# Reshaping a minibinder for a XylS DNA-binding domain

The target was the AraC/XylS-type helix-turn-helix domain of XylDLEGF operon transcriptional activator 1 from Pseudomonas putida. The binding site lay toward the domain's C-terminal end, across helices and loops that mix hydrophobic and charged side chains.

Target sequence: ERVVQFIEENLKRNISLERLAELAMMSPRSLYNLFEKHAGTTPKNYIRNRKLESIRACLNDPSANVRSITEIALDYGFLHLGRFAENYRSAFGELPSDTLRQ

Starting minibinder, 91 residues: SGLEAEIIEAVLDAFPDEEGIRKMDNKLMEMMMASEDNEELQDFVEAMALALLKVLRVKDEYPDISDERIKEIGKKIVKEAYEKWRKKYEQ

Predicted starting complex, target first:
């Protein structure tokens, strides 16, 4: 819960496994087990998926005024735009441009 | 090639209009998906998307910038991105 809240508050920042483990007062191995047990995935995949969901929420929200998919992807730390697009389509079944279209 | 020239032309036509930039950014994202097995083309498309973002950042820094001036700056940014890409893939 505390780790999840930290992730949610820092989606536009670099979130290291070491920082998460320190926050949880856990070993990295224990942190992996926690995420697998409660979220069914790795901490790294959990964070990536949360970033993708946050981006999608912005693309669906007219008040967010997203003017560039390239910009928001980079703001969330996606350094390879092609890979971002592939991950987004894999997660949601559509391209970010499709989501923005409403 | 002819495809790259067409993409450059479309990118340059997007300036100075933010709606044009947004539409072109969307199209470039779609092209990245279509070119996933072509590293050279994918790098080119990514370079053009980053060029568009640089133009948006110039508009942020200079909100009263004239349409003619932003087009001039955009042409320079696109030319520099193209030259960097061309040197990497020379030929």
């Amino acid at each position: 819960e505390r780790v999840v809240q930290f992730i949610e508050e820092n989606l536009k920042r670099n979130i290291s496994l070491e920082r998460l483990a320190e926050l949880a007062m856990m070993s990295p191995r224990s942190l992996y087990n926690l995420f697998e047990k409660h979220a069914g995935t790795t901490p790294k995949n959990y964070i990536r998926n949360r970033k993708l969901e946050s981006i999608r929420a912005c693309l669906n929200d007219p008040s967010a005024n997203v003017r560039s998919i390239t910009e928001i992807a980079l703001d969330y730390g996606f350094l390879h735009l092609g890979r971002f697009a592939e991950n987004y389509r894999s997660a949601f079944g559509e391209l970010p441009s499709d989501t923005l279209r409403q | 090639s002819g495809l790259e020239a067409e993409i450059i032309e479309a990118v340059l036509d997007a300036f100075p209009d933010e709606e044009g930039i947004r539409k072109m950014d969307n199209k470039l994202m779609e092209m990245m998906m279509a070119s996933e097995d072509n590293e050279e083309l994918q790098d080119f498309v990514e370079a053009m998307a980053l060029a568009l973002l640089k133009v948006l950042r110039v508009k942020d820094e200079y909100p009263d910038i004239s349409d003619e001036r932003i087009k001039e700056i955009g042409k320079k940014i696109v030319k520099e991105a193209y030259e960097k890409w061309r040197k990497k893939y020379e030929q």

All structures and outcomes here were predicted by computation, without experimental testing.

The starting binder met the target with its second and third helices. Helix 2 stretched from target Arg67, past Ile69 and Ser97, toward Ala85 and Leu95, while helix 3 lay against target Leu81, Thr70, Glu71 and Arg67. Every replacement was made in the binder, and each mutant was built from the best design so far and compared with it.

## 1. Positions 22 and 33

The first mutant changed arginine 22 to glutamate and methionine 33 to glutamine, both in helix 2. The arginine had rested against target Arg67, and the methionine against target Ala85, Glu86, Arg89 and Leu95.

The mutant ranked lower and was dropped. It could not be placed confidently on the target, leaving no contacts to show whether the charge reversal or the more polar glutamine mattered.

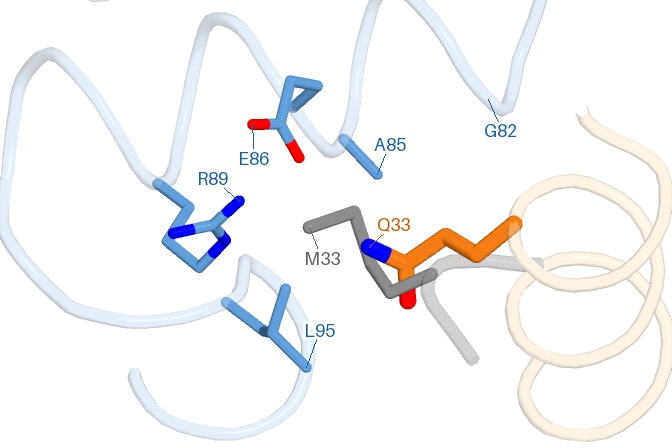
Methionine 33 to glutamine near target Ala85, Glu86, Arg89 and Leu95, with the old side chain gray, the new one orange and target residues blue. Each close-up shows one of several predicted models, with close polar atoms joined by dashes; a bond that most other predictions lack is treated as absent in the text.

## 2. Position 26

This mutant changed asparagine 26 to methionine in helix 2, where the asparagine had touched target Ser97.

It was a better predicted binder and became the best design so far. Methionine kept that contact and also reached target Leu100 and Arg101, while binder Arg22 and Asp25 gained hydrogen bonds to the target. The longer, nonpolar chain may have helped, as may simply removing a polar amide from the interface.

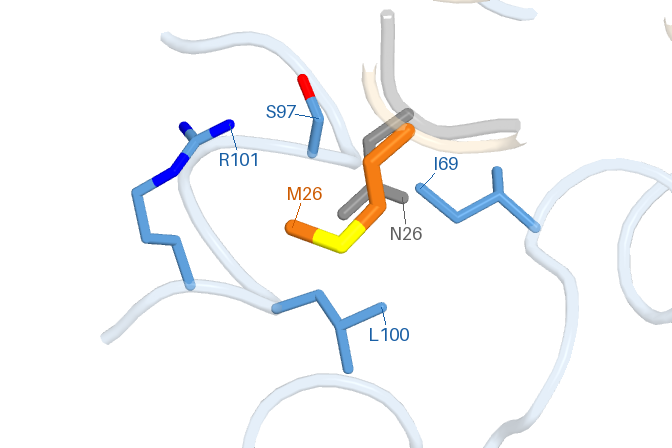
Asparagine 26 to methionine, with target Ile69, Ser97, Leu100 and Arg101.

## 3. Positions 22, 36 and 38

The replacements were arginine 22 to proline and, in the loop after helix 2, glutamate 36 to proline and asparagine 38 to aspartate. The arginine had touched target Arg67 and Leu100 and hydrogen-bonded to the Val66 backbone. The glutamate had formed a salt bridge with target Arg89, while the asparagine had no consistent partner.

The calculation strongly disfavored this mutant and gave no reliable bound arrangement. Proline restricts the backbone and lacks the amide hydrogen that helices use, so distortion was plausible, though no single replacement could be blamed.

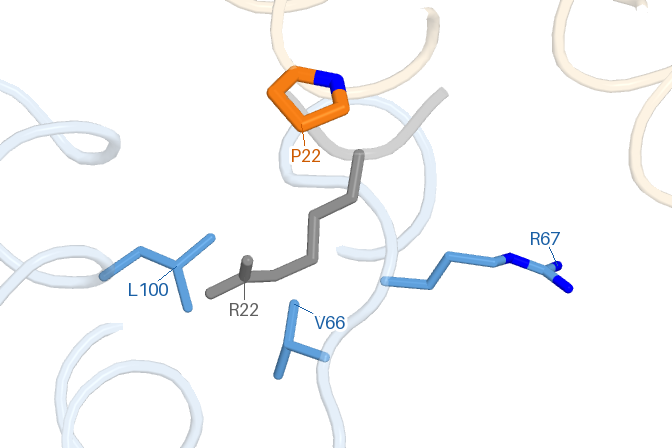
Arginine 22 to proline beside target Val66, Arg67 and Leu100.

## 4. Positions 49 and 57

Helix 3 received two replacements, alanine 49 to phenylalanine and arginine 57 to lysine. The alanine had only grazed target Thr70 and Leu81, and the arginine had formed salt bridges with target Glu71 and Asp75.

The pair ranked far lower. The ring pressed against target Thr70 and Leu81, lysine kept only the Glu71 bridge, and binder Asp25 lost its hydrogen bond to the target's Thr70 backbone. Crowding by the ring was a likely cause, although this mutant did not isolate it.

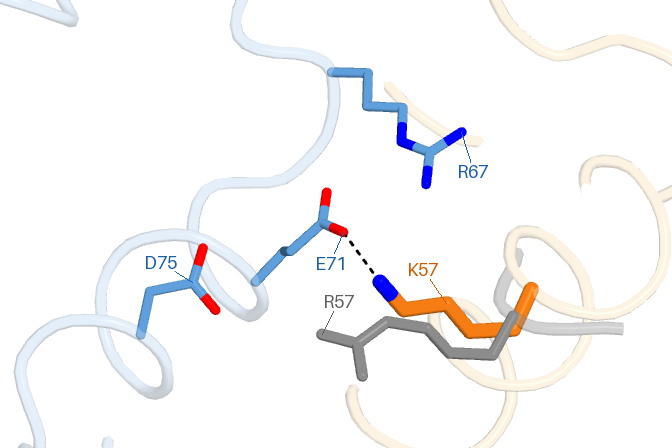
Arginine 57 to lysine, with target Arg67, Glu71 and Asp75.

## 5. Position 29

Next came methionine 29 to leucine, at a helix 2 position that had contacted target Ile69 and Phe84.

The ranking hardly moved, so methionine stayed. Leucine touched target Ile69, Ala85, Pro96 and Ser97, but contacts elsewhere disappeared, including a salt bridge from binder Glu18 to target Arg67. Gains and losses may have canceled.

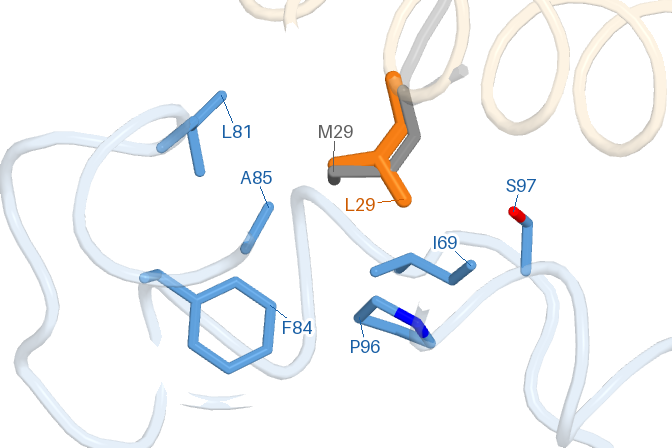
Methionine 29 to leucine among target Ile69, Phe84, Ala85, Pro96 and Ser97.

## 6. Positions 26, 27 and 33

This mutant combined methionine 26 to asparagine, lysine 27 to isoleucine and methionine 33 to glutamate, all in helix 2. Binder Met26 had touched target Ser97, Leu100 and Arg101, and binder Met33 had touched target Ala85, Glu86 and Leu95. The lysine had made no lasting contact.

It was a much poorer predicted binder, with no dependable placement on the target. Undoing the earlier gain probably hurt, and glutamate may have been repelled by target Glu86.

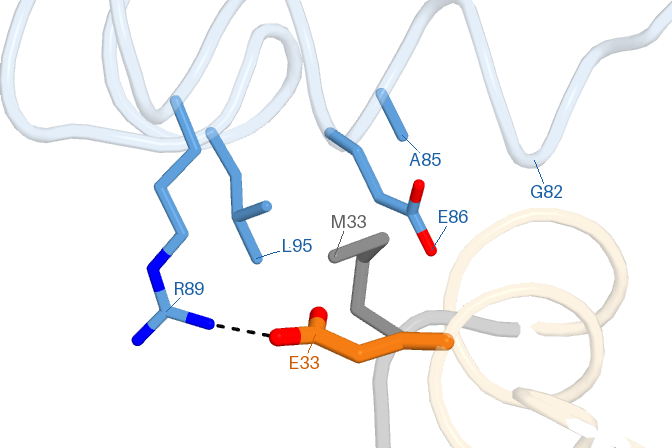
Methionine 33 to glutamate near target Ala85, Glu86, Arg89 and Leu95.

## 7. Positions 26 and 32

Here methionine 26 to asparagine was paired with methionine 32 to leucine, also in helix 2. The first methionine had spanned target Ser97, Leu100 and Arg101, and the second had covered target Leu81 and Gly82.

The calculation disfavored the pair. Leucine preserved its predecessor's contacts, whereas asparagine reached only target Ser97, and the hydrogen bonds gained in mutant 2 vanished. That pointed to position 26 as the likelier cause.

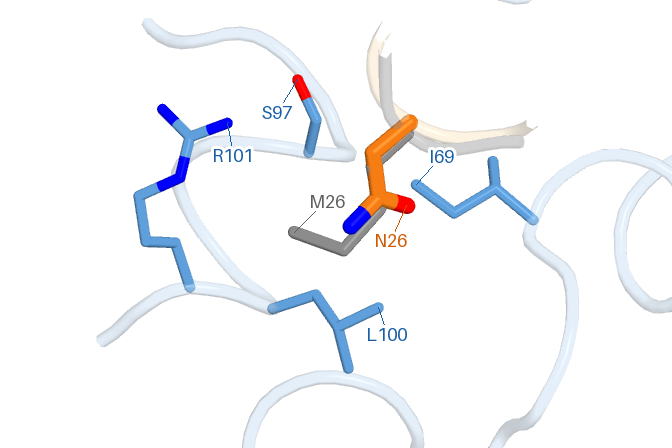
Methionine 26 to asparagine, with target Ser97, Leu100 and Arg101.

## 8. Positions 29, 33 and 46

The replacements were methionine 29 to leucine, methionine 33 to valine and, in helix 3, glutamate 46 to glutamine. Binder Met29 had contacted target Ile69 and Phe84, and binder Met33 had contacted target Ala85, Glu86 and Leu95. The glutamate had leaned on target Leu81 and hydrogen-bonded to its backbone.

This combination ranked higher, and all three replacements were carried forward. Leucine met target Ile69, Ala85 and Pro96, valine touched target Leu95, and glutamine bonded to the backbones of target Leu79 and Leu81. An amide can both donate and accept hydrogen bonds, which may suit that backbone. Leucine alone had been neutral, suggesting that the gain involved valine, glutamine or the combination.

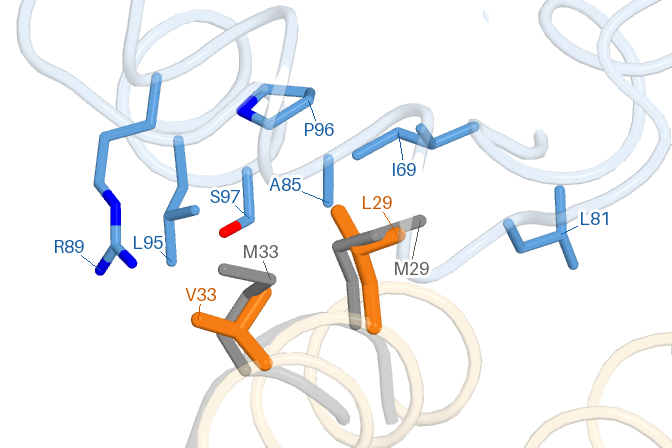
Methionine 29 to leucine and methionine 33 to valine, with target Ile69, Ala85, Leu95 and Pro96.

## 9. Positions 22 and 45

This mutant changed arginine 22 to lysine and valine 45 to leucine. The arginine had lain against target Arg67 and Leu100, while the valine, in helix 3, had no regular contact with the target.

The calculation slightly favored it, making it the best design so far. Lysine kept the same partners and charge, and leucine found no steady partner. Binder Val33 gained contact with target Ala85, while binder Asp25 lost a hydrogen bond to target Ser68. These shifts did not clearly explain the small gain.

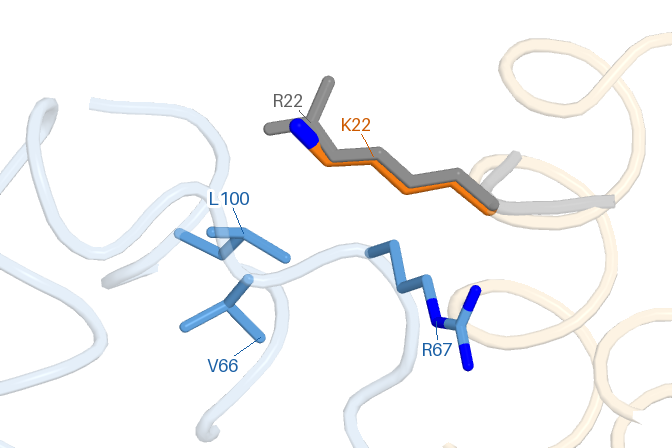
Arginine 22 to lysine beside target Val66, Arg67 and Leu100.

## 10. Positions 49 and 57

The replacements were alanine 49 to serine and arginine 57 to glutamine. The alanine had brushed target Thr70 and Leu81, and the arginine had paired with target Glu71 while lying near the positive Arg67.

The mutant ranked about level and was not kept. Serine settled against target Thr70, and glutamine made no persistent contact. The salt bridge seemed dispensable, perhaps because repulsion from target Arg67 had offset its value.

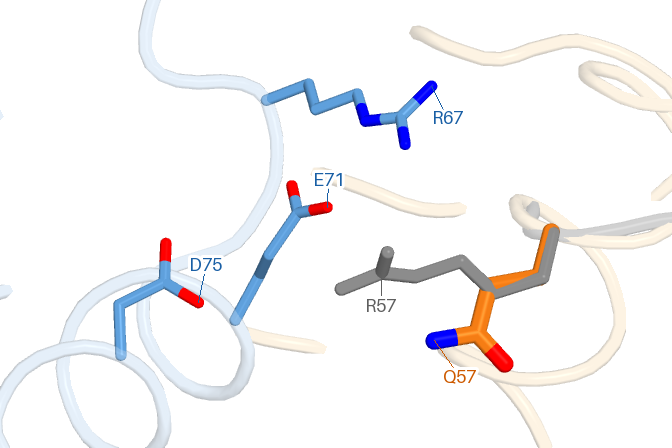
Arginine 57 to glutamine, with target Arg67, Glu71 and Asp75.

## 11. Positions 33, 57 and 60

This mutant combined valine 33 to tyrosine, arginine 57 to lysine and, further along helix 3, aspartate 60 to tryptophan. The valine had touched target Ala85 and Leu95. The arginine and aspartate had formed salt bridges with target Glu71 and Arg67, respectively.

The calculation showed no real preference, so nothing was adopted. Tyrosine extended to target Glu86 and Arg89, tryptophan lay across target Arg67 and Glu71, and lysine scarcely reached Glu71. Added aromatic packing may have compensated for the lost charge pairs.

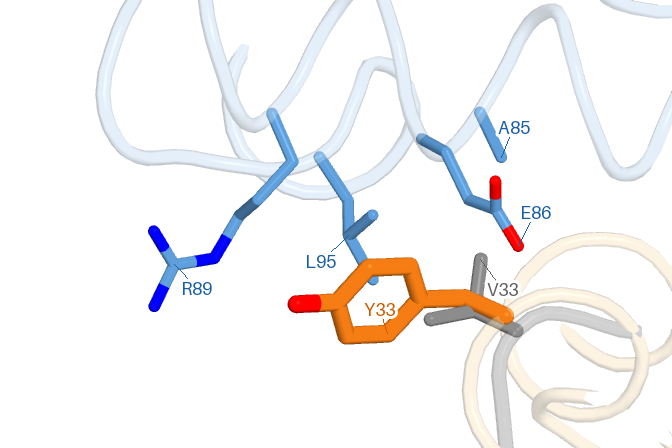
Valine 33 to tyrosine among target Ala85, Glu86, Arg89 and Leu95.

## 12. Positions 33 and 57

Next were valine 33 to arginine and arginine 57 to asparagine. The valine had sat against target Ala85 and Leu95, and the outgoing arginine had paired with target Glu71.

This was a comparable predicted binder and was set aside. The new arginine touched target Leu95 and formed a salt bridge with Glu86, but also approached the positive Arg89, possibly canceling the benefit. Asparagine only skimmed target Arg67 and Glu71.

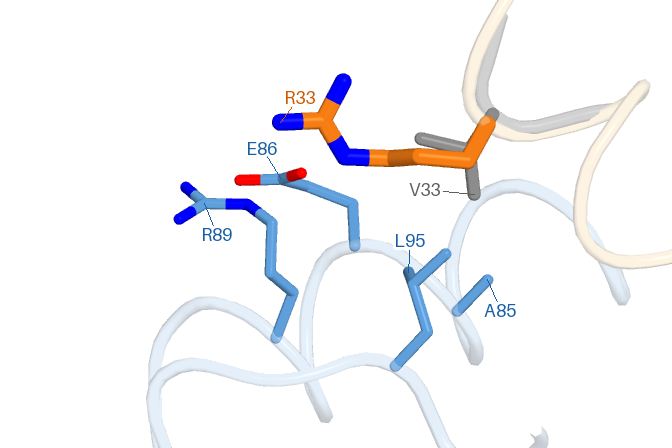
Valine 33 to arginine, with target Ala85, Glu86, Arg89 and Leu95.

## 13. Positions 29 and 46

This mutant changed leucine 29 to phenylalanine and glutamine 46 to glutamate. The leucine had contacted target Ile69, Leu81, Ala85 and Pro96, and the glutamine had bonded to the target backbone at Leu79 and Leu81.

Its rank was essentially unchanged, and neither replacement was kept. Phenylalanine traded target Pro96 for Thr70 and Phe84, glutamate bonded to the target's Gly82 backbone instead, and binder Glu30 lost hold of target Ser97. The hydrophobic patch apparently had room for a ring, without a net benefit in this pairing.

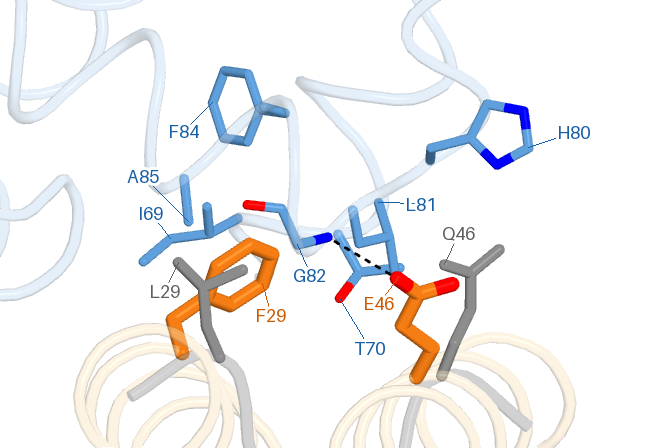
Leucine 29 to phenylalanine and glutamine 46 to glutamate near target Ile69, Leu81, Gly82 and Phe84.

## 14. Position 49

The sole replacement was alanine 49 to aspartate, where the methyl group had lightly touched target Thr70 and Leu81.

The calculation neither favored nor disfavored it, and alanine remained. Aspartate hydrogen-bonded to target Thr70, but binder Leu29 lost contact with target Ala85 and Pro96. A short polar chain seemed to fit, with its new bond perhaps offset by lost packing.

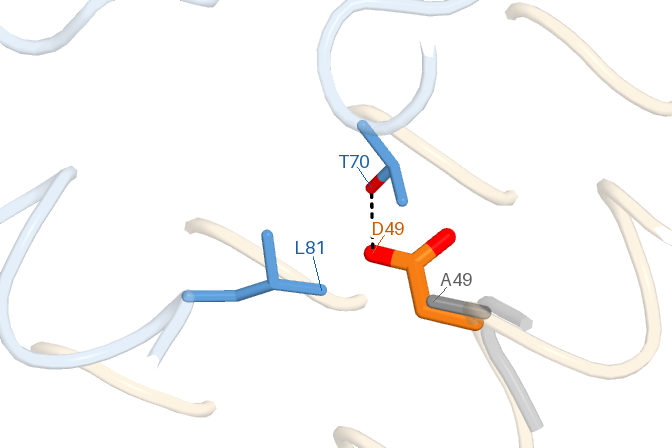
Alanine 49 to aspartate beside target Thr70 and Leu81.

## 15. Positions 26 and 50

This mutant paired methionine 26 to tyrosine with leucine 50 to threonine. The methionine had reached target Ser97, Leu100 and Arg101, while the leucine, in helix 3, had made glancing contact with target Thr70 and Leu74.

The result was a poorer predicted binder. Tyrosine exchanged target Arg101 for Ile69, threonine only grazed target Thr70, and binder Lys22 came away from target Arg67 and Leu100. The rigid ring may have displaced its neighbors, though threonine could also have weakened helix 3.

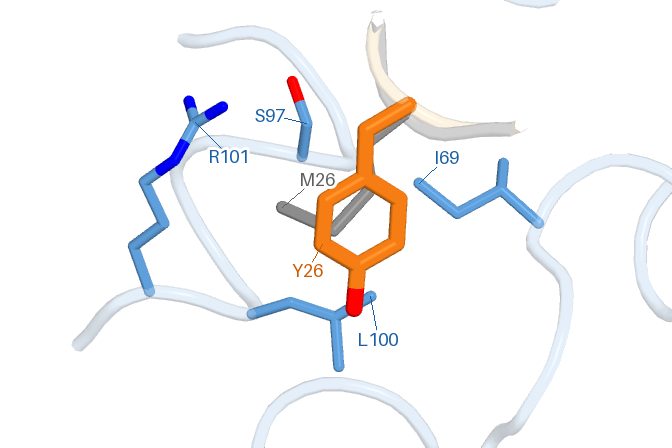
Methionine 26 to tyrosine among target Ile69, Ser97, Leu100 and Arg101.

## 16. Positions 26, 30 and 69

The replacements were methionine 26 to alanine, glutamate 30 to aspartate and, in the binder's helix 4, arginine 69 to glutamate. The methionine had covered target Ser97, Leu100 and Arg101. Binder Glu30 had hydrogen-bonded to target Ser97 and paired with Arg101, near the negative Asp98. Binder Arg69 had no stable target contact.

The mutant ranked about the same and was not adopted. Alanine hardly reached the target, while aspartate kept the bond to target Ser97 and lost both the salt bridge and the proximity to Asp98. Methionine's reach was thus dispensable here, suggesting that part of its earlier benefit came from removing asparagine.

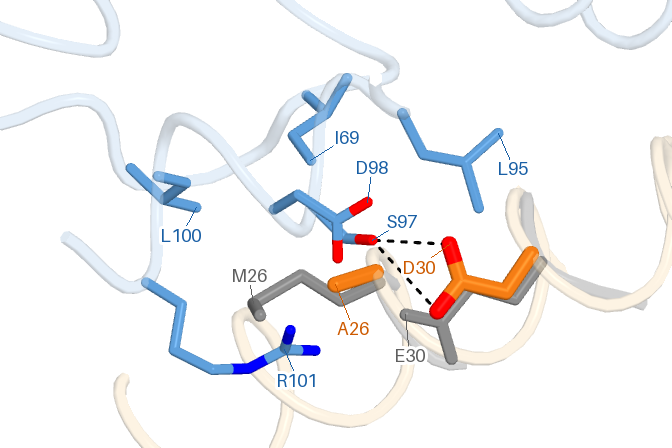
Glutamate 30 to aspartate and methionine 26 to alanine, with target Ser97, Asp98, Leu100 and Arg101.

## 17. Position 49

This mutant changed alanine 49 to tyrosine, at a spot just within reach of target Thr70 and Leu81.

It ranked lower. Tyrosine contacted both residues and hydrogen-bonded to the Leu81 backbone, but binder Leu29 lost target Ile69, and binder Met32 lost target Leu81 and Gly82. As suspected for phenylalanine, the ring probably made its own contacts at the expense of helix 2.

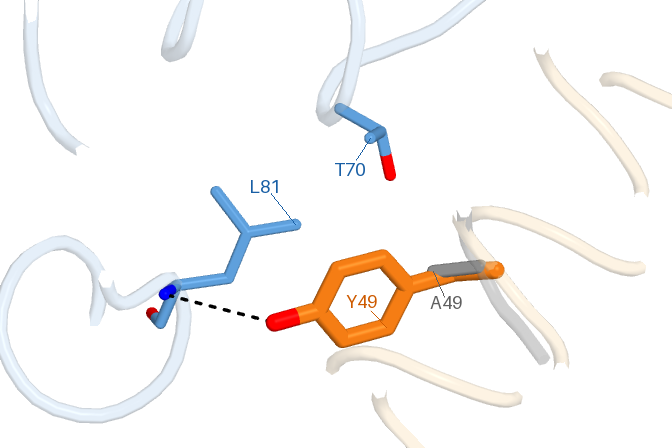
Alanine 49 to tyrosine beside target Thr70 and Leu81.

## What this target wants from a binder

The best design overall was mutant 9, which ranked far higher than the start. It carried Met26 from mutant 2, Leu29, Val33 and Gln46 from mutant 8, and its own Lys22 and Leu45.

Final sequence: SGLEAEIIEAVLDAFPDEEGIKKMDMKLLEMMVASEDNEELQDFLQAMALALLKVLRVKDEYPDISDERIKEIGKKIVKEAYEKWRKKYEQ

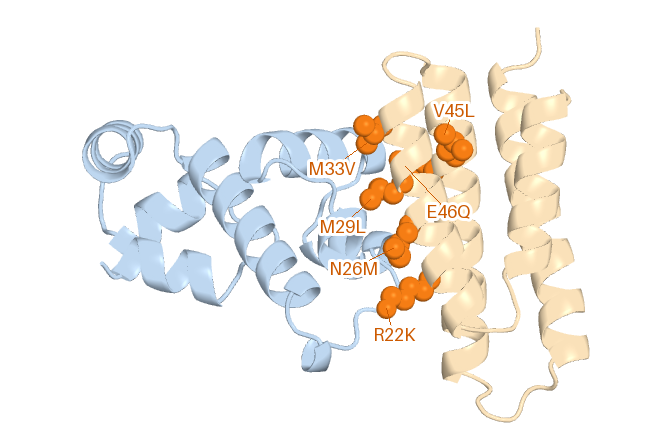
The final complex, with the target pale blue, the binder pale orange and side chains that differ from the start as orange spheres.

In the confidently predicted final interface, helix 2 supplied most of the hydrophobic contact. The predictions favored methionine over asparagine at binder position 26, facing target Ser97, Leu100 and Arg101, although alanine was tolerated in one combination. They accepted several hydrophobic shapes at position 29, against target Ile69, while binder Met32 covered target Leu81 and Gly82. Position 33, beside target Leu95, accommodated valine, tyrosine or arginine.

Around that core, the favored designs had a long, positive side chain at position 22 and glutamine at 46, bonding to the target backbone. Binder Asp25, which was never varied, bonded to the backbone of target Ile69 and Thr70, and either acidic residue at position 30 could bond to target Ser97. Binder Leu53 and Leu56, also unvaried, rested on target Glu71 and Arg67, whereas the salt bridges from positions 57 and 60 appeared replaceable.

The predictions favored keeping position 49 small and avoiding aromatic rings there. They also disfavored mutants carrying glutamate or proline at 22, tyrosine at 26, or glutamine or glutamate at 33, although each of those came with other replacements and could not be judged alone.